Design review of a nanobody against a HicA family toxin

The target is a type II toxin-antitoxin system HicA family toxin from Actinomycetes.

Target sequence: MTRNQEILKKLRKAARSAGCSFEFSRSGGSHDIYDLDGVMIVIPRHREINELTTLSIYKAAESKLGKKWWR

Starting nanobody, numbered sequentially rather than by an antibody scheme: EVQLVESGGGLVQAGGFLRLSCELRGSISEITINAWFRQAPGKEREFVAGMALGTIYSEFVKGRFTISRDNAKSTVYLQMSSLKPEDTAIYFCARIGVDVDLSDLEIDGYWGRGTQVTVSS

Modelled complex:
Amino acid sequence: MTRNQEILKKLRKAARSAGCSFEFSRSGGSHDIYDLDGVMIVIPRHREINELTTLSIYKAAESKLGKKWWR
Amino acid sequence: EVQLVESGGGLVQAGGFLRLSCELRGSISEITINAWFRQAPGKEREFVAGMALGTIYSEFVKGRFTISRDNAKSTVYLQMSSLKPEDTAIYFCARIGVDVDLSDLEIDGYWGRGTQVTVSS
Repeated sequence: MTRNQEILKKLRKAARSAGCSFEFSRSGGSHDIYDLDGVMIVIPRHREINELTTLSIYKAAESKLGKKWWR
Repeated sequence: EVQLVESGGGLVQAGGFLRLSCELRGSISEITINAWFRQAPGKEREFVAGMALGTIYSEFVKGRFTISRDNAKSTVYLQMSSLKPEDTAIYFCARIGVDVDLSDLEIDGYWGRGTQVTVSS
């Protein structure tokens, strides 16, 4: 399990390092949507997120942050 | 009532191809992952592929299997290629909540009954 805030912290740090914007866009029912330089990133609002979901979020960001950027 | 219905399993020779389908009947209101798991006799159930925003594959199927989705048909697919005898198993599709602990012995979620894939040498 990974905390929602740790996922956001990693994305913000990596976006800064890559020179990408990472901005809140809108809320959904049980998730928030962020814009990573034109790529939509869906972050569930749950406090703890399972490892498959966490990895799926990180892989959605690979086009902007690079392959395996979260390692 | 929610039901997941797998189809497309069968007997195939090594090197062959199969496409598994998982149709959702009913609706699921919570955010979930689409996932495929498999279980061979005498082995623990293991993750094969998953999809939410991004796609995830286990290392033993990477490059050979592709997960995809057709939202109009409420169906998720597992396209399998370059099949090996080691891929022989019952394949299960699942919808798993994003906060469900995947290390548990019994993973909560919506599960299909499974479809047999047998790969002969």

All structures and outcomes described here are computed predictions, not measurements.

Trial 1 makes I31->V + V98->I and gives a far poorer predicted binder. In the starting nanobody, I31 of CDR1 only grazes the target, while V98 of CDR3 rests against target P44, H46 and T53 and hydrogen-bonds through its backbone to target N50. The variant cannot be placed reliably. Crowding at position 98 is plausible, but neither replacement is tested alone.

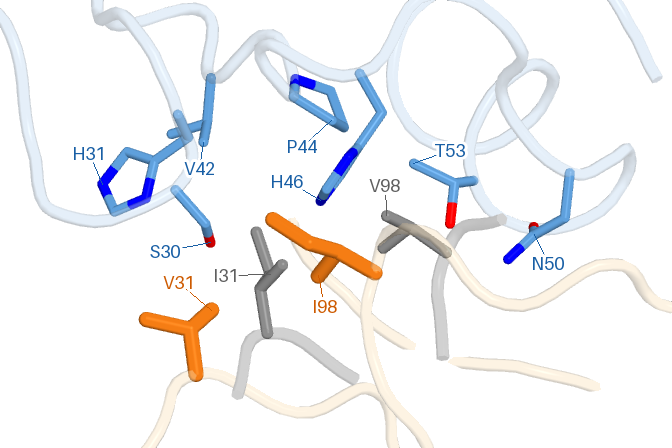
I31->V + V98->I near target H31, P44, H46, N50 and T53, with old side chains gray, new ones orange and target residues blue. These views use one predicted model apiece and draw its polar contacts as dashes; a bond that most other predictions lack is treated as absent in the text.

Trial 2 makes I56->T in CDR2, and the modelled interface deteriorates sharply. Binder I56 lies against L52, L55 and S56 on a target helix. With threonine there is no dependable binding mode, which suggests that a smaller, polar side chain covers those leucines poorly.

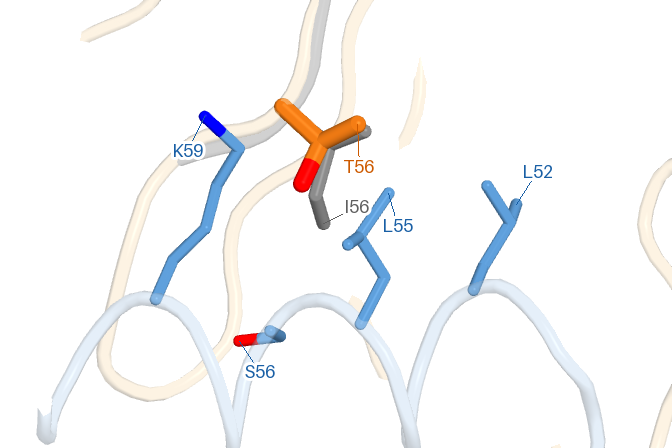
I56->T overlaid on the earlier pose, beside target L52, L55, S56 and K59.

Trial 3, L102->F in CDR3, yields a much poorer predicted binder. The binder's leucine contacts target N50 and L52, whereas the variant's placement is uncertain. Phenylalanine is also hydrophobic, so its larger, flat shape is the likely difficulty.

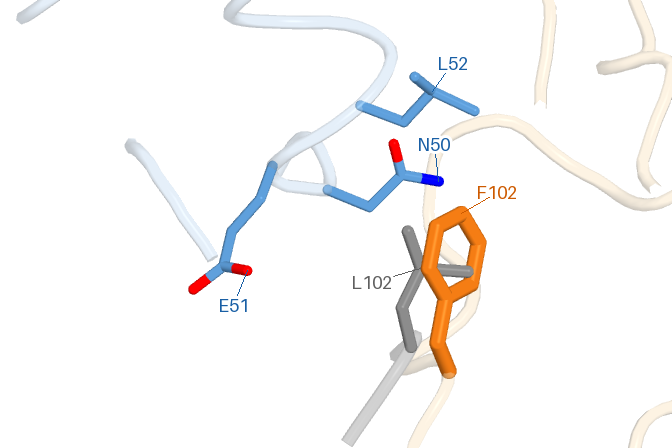
L102->F with target N50, E51 and L52.

With G54->D in trial 4, the modelled interface deteriorates. The backbone of G54 in CDR2 hydrogen-bonds to target S56, and the variant has no trustworthy pose. Such a close approach may leave little room for a side chain, particularly a charged one.

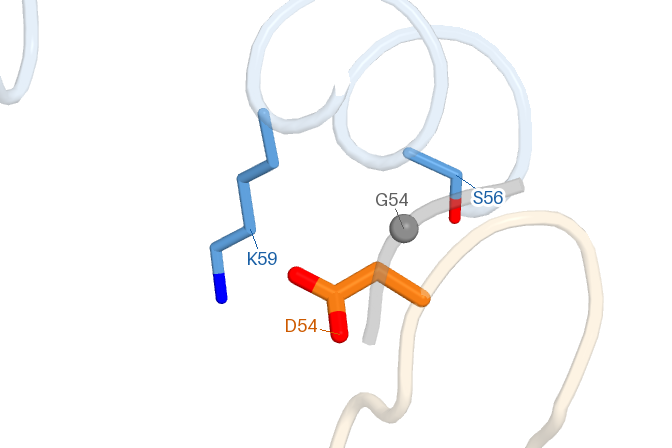
G54->D with target S56 and K59.

Trial 5 makes D101->N in CDR3 and leaves predicted binding about the same. Binder D101 rests against target M1, which the asparagine only brushes. Neither that contact nor the negative charge seems to matter much, and the starting nanobody remains the best design so far.

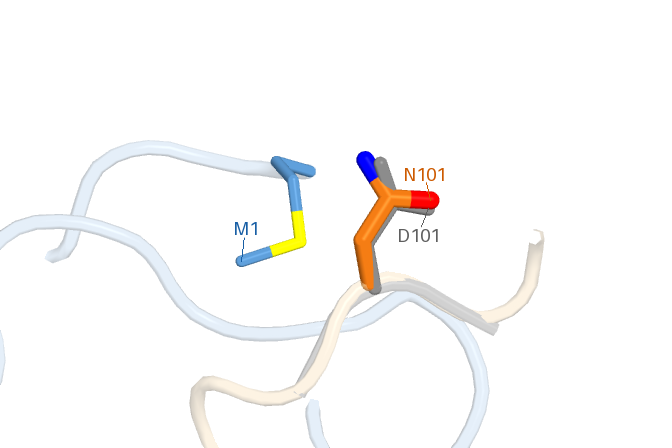
D101->N beside target M1.

Trial 6 combines I31->P + L53->E and produces a far poorer predicted binder. Binder I31 is peripheral, but L53 in CDR2 meets target I41, V42 and A60. No reliable complex emerges for the variant. Glutamate may pay a price for bringing charge to this nonpolar patch, or proline may distort CDR1, and the trial cannot separate the two.

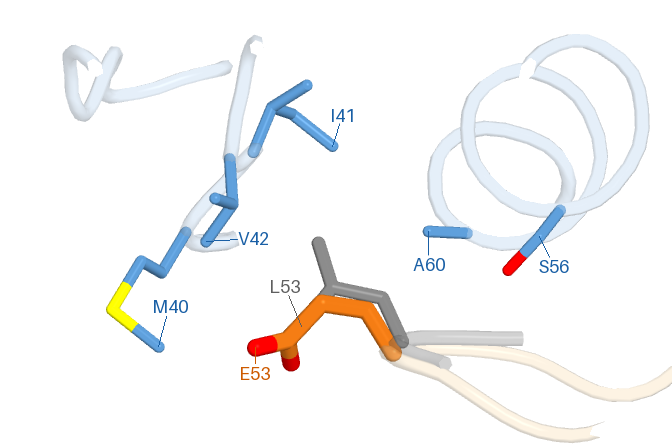
L53->E superimposed on the earlier pose, with target M40, I41, V42, S56 and A60.

In trial 7, L53->I leaves the modelled interface about as good as before. Isoleucine keeps the contacts with target V42 and A60 and the backbone hydrogen bond to target S56, while trading target I41 for I57. Binder G54 gains a backbone-to-backbone bond with S56. The site appears to tolerate a reshaped side chain of the same size, but the replacement is not kept.

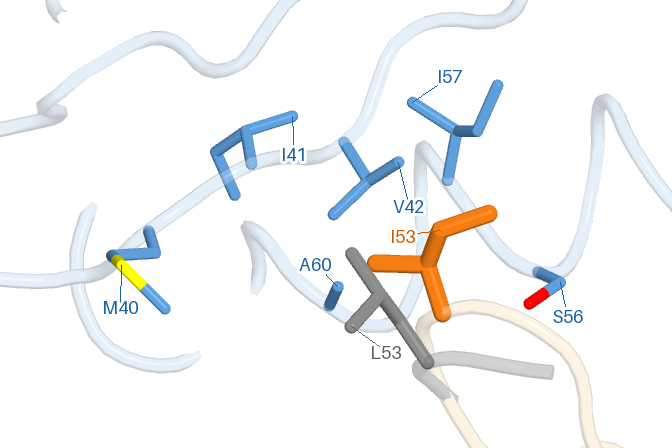
L53->I among target I41, V42, S56, I57 and A60.

Trial 9 is preceded by trial 8, L102->T, in which the modelled interface deteriorates severely. Binder L102 normally sits against target N50 and L52, and the threonine variant cannot be positioned with confidence. Taken with the phenylalanine result, this suggests that the site needs leucine's particular reach and shape as well as its nonpolar character.

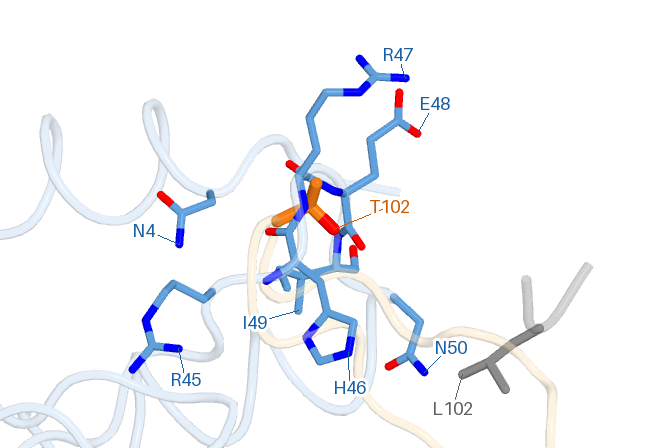
L102->T overlaid on the earlier pose, with target residues including H46, R47, E48, I49 and N50.

Trial 9 combines I33->L + L53->Q and produces a better predicted binder. In CDR1, L33 keeps isoleucine's contact with target L52 but loses that with target T53. Binder Q53 retains leucine's contacts with target I41, V42, A60 and S56, and its side chain adds a hydrogen bond to the V42 backbone. Elsewhere, binder I31 settles against target H31, and binder G54 gains a backbone-to-backbone bond with target S56. A neutral amide pairing with an exposed strand backbone is an attractive explanation, although the credit cannot be divided between the replacements. Both are carried forward.

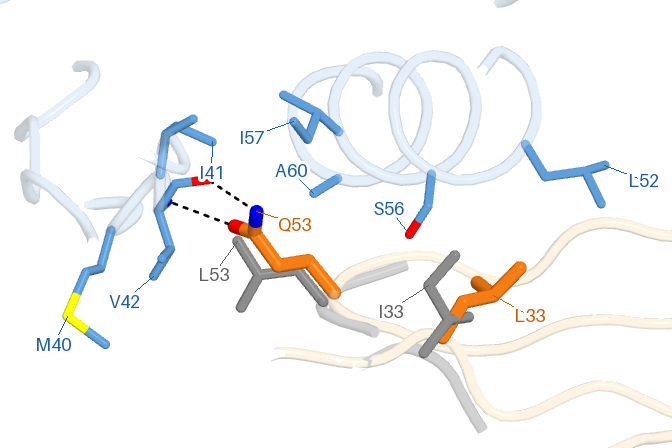
I33->L + L53->Q with target I41, V42, L52, S56 and A60.

Trial 10, G54->T + I56->W, gives a much poorer predicted binder than the best design so far. Beforehand, binder G54 hydrogen-bonds to target S56 and binder I56 covers target L52, L55 and S56. Afterwards, the binding mode is unresolved. Both replacements add bulk where CDR2 approaches the helix, so either could obstruct it.

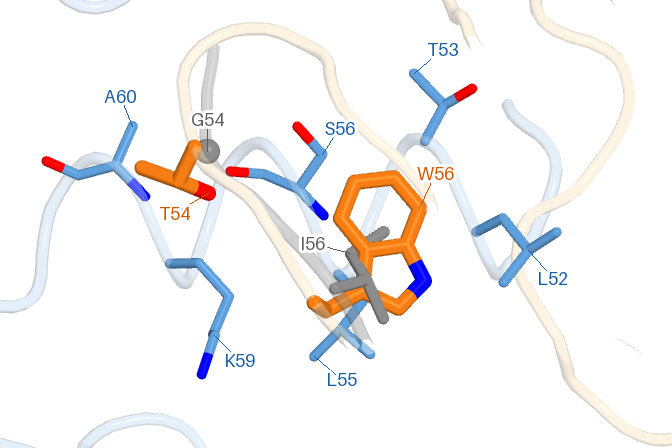
G54->T + I56->W laid over the earlier pose, beside target L52, L55, S56 and K59.

Trial 11 makes A52->W + V100->N, with essentially no change in predicted binding. In CDR2, A52 scarcely reaches target S56, whereas tryptophan contacts target V42, P44, T53, S56 and I57. In CDR3, position 100 keeps its backbone bond to target N50, and V98 gains one to target T53. However, binder Q53 loses target A60, binder V98 loses target H46, and binder G97 loses its bond to target N50. The gains and losses may cancel, and neither replacement is kept.

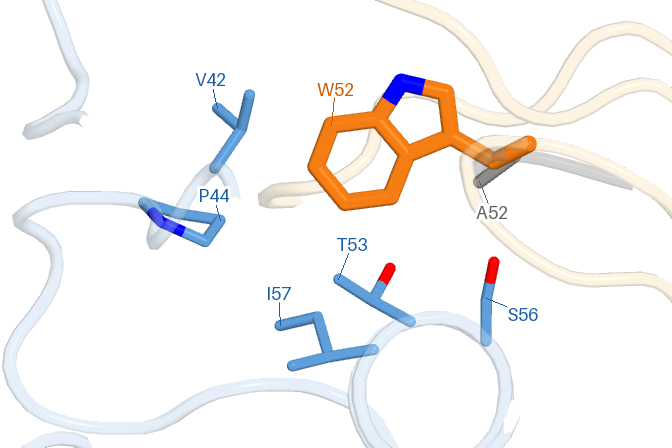
A52->W with target V42, P44, T53, S56 and I57.

With T55->A in trial 12, the modelled interface improves. This CDR2 position only skims target K59 with either side chain, so its own contacts do not explain the result. Binder I56 now reaches target K59 and binder V98 reaches target I49, perhaps because the smaller residue lets the nanobody settle differently. A55 joins the best design so far.

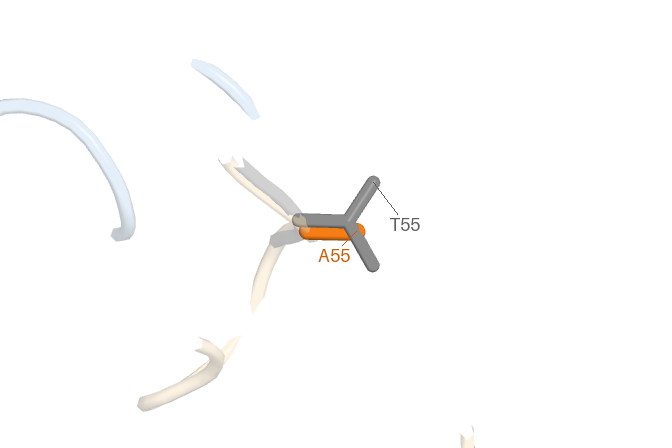
T55->A, with no target residue near enough to be drawn.

Trial 13, Q53->A, yields a far poorer predicted binder. Binder Q53 hydrogen-bonds to the backbone of target V42 and lies against V42 and A60, while the alanine variant finds no convincing pose. Since leucine, isoleucine and glutamine are all accommodated here, alanine is probably too short to span the patch.

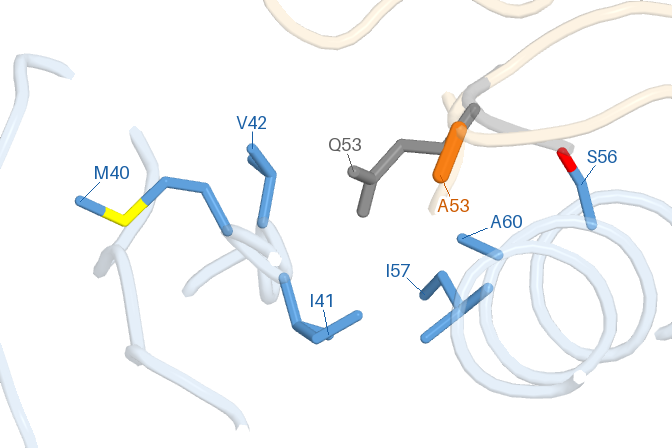
Q53->A superimposed on the earlier pose, with target M40, V42, S56 and A60.

Trial 14 makes A52->S + L102->Y, and the modelled interface deteriorates greatly. Binder S52 keeps alanine's backbone bond to target S56 and adds a side-chain bond to it, while binder E30 gains contact with target V42. Binder Y102 still touches target L52 but loses leucine's contact with target N50. The earlier results at position 102 make tyrosine the likelier cause, though its effect is not isolated.

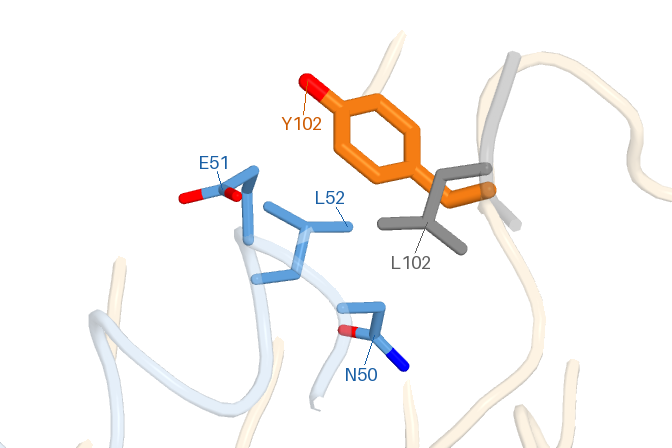
L102->Y beside target N50, E51 and L52.

In trial 15, L33->N makes for a much poorer predicted binder. Binder L33 leans on target L52, and with asparagine the complex is no longer reliably modelled. Both isoleucine and leucine serve here, so a polar amide is probably a poor partner for the target's leucine.

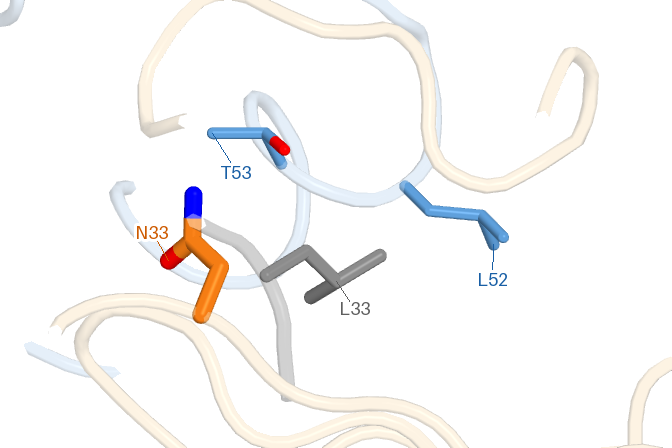
L33->N overlaid on the earlier pose, with target L52 and T53.

Trial 16 pairs I56->L + G97->I, and the modelled interface deteriorates sharply. Binder I56 spans target L52, L55, S56 and K59, and the backbone of G97 in CDR3 bonds to target N50. The variant's pose is too uncertain to read contacts from. Putting a branched side chain in place of glycine is the more drastic change, but leucine's different branching may also matter.

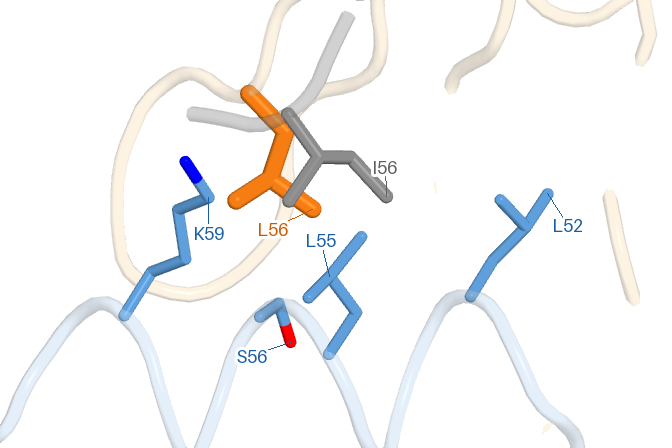
I56->L with target L52, L55, S56 and K59.

Trial 17, V98->F + V100->Y, gives a far poorer predicted binder. Both CDR3 positions keep their backbone bonds to target N50, and binder F98 still meets target P44, H46 and T53, losing only I49. That small change in contacts does not account for so large a decline. The aromatic rings may strain the loop's fit.

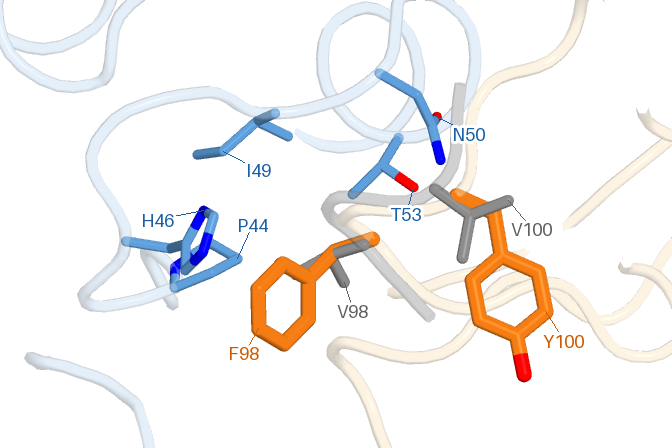
V98->F + V100->Y with target P44, H46, I49, N50 and T53.

Trial 18 makes A52->F, and the modelled interface improves. Binder F52 preserves the backbone bond to target S56 and adds contacts with target V42, P44, T53 and I57, although binder V98 loses target I49. The ring appears to fill a largely nonpolar space between the target's strand and helix. Tryptophan reaches the same surface in trial 11 without a net gain, possibly because of its greater bulk, though that variant also differs at positions 55 and 100. F52 is carried forward.

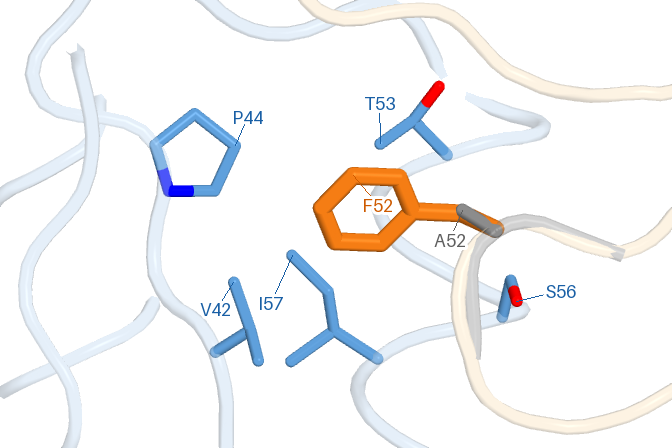
A52->F among target V42, P44, T53, S56 and I57.

Trial 19, I56->P, produces a much poorer predicted binder. Isoleucine lies along target L52, L55, S56 and K59, whereas the proline variant cannot be placed dependably. Proline probably covers less of the helix and may also bend the CDR2 backbone, so I56 stays.

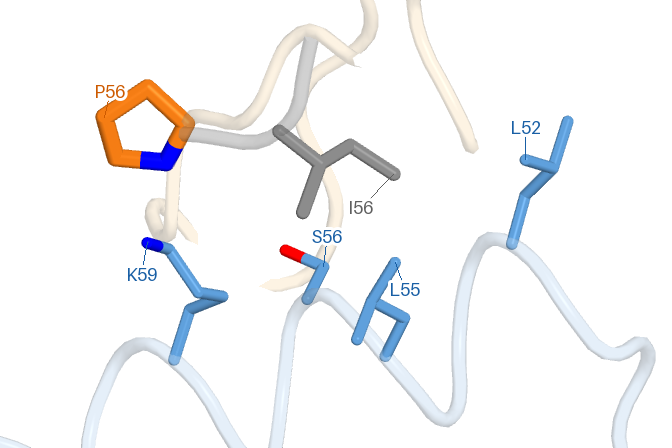
I56->P laid over the earlier pose, beside target L52, L55, S56 and K59.

The best design overall is that of trial 18, carrying I33->L + A52->F + L53->Q + T55->A. It is a far better predicted binder than the starting nanobody, and its interface is modelled with confidence.

Final sequence: EVQLVESGGGLVQAGGFLRLSCELRGSISEITLNAWFRQAPGKEREFVAGMFQGAIYSEFVKGRFTISRDNAKSTVYLQMSSLKPEDTAIYFCARIGVDVDLSDLEIDGYWGRGTQVTVSS

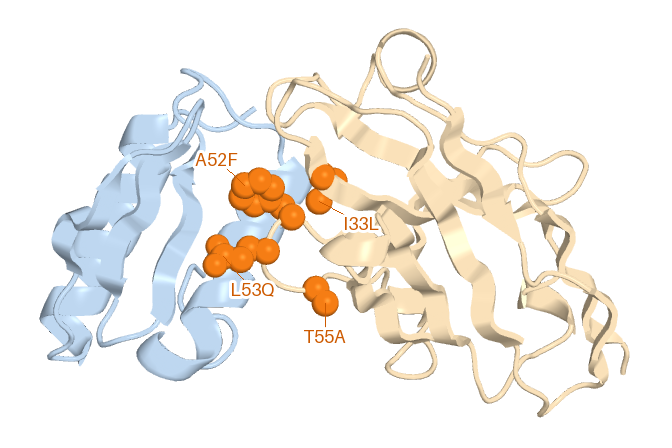
The whole final complex, with the target pale blue, the binder pale orange and the side chains that differ from the start as orange spheres.

The predictions favor a binder that surrounds target L52 and the adjoining helix face with nonpolar side chains, here L33, framework F47, I56 and L102. Single replacements argue against small polar residues at positions 33, 56 and 102, proline at 56 and phenylalanine at 102. Between the target's helix and strand, they favor phenylalanine at binder position 52 and an uncharged side chain at 53 long enough to reach target V42 and A60. In the final model, glutamine there also hydrogen-bonds to the backbone of target M40 and V42.

The predictions also favor compact residues where the binder's backbone does much of the work: G54 against target S56, with alanine beside it at 55, and G97, V98 and V100 around target N50. Added bulk at 54, 97, 98 and 100 and a negative charge at 53 are best avoided, although most of that evidence comes from paired replacements. Binder position 101 appears more permissive, accepting aspartate or asparagine with little change in predicted binding.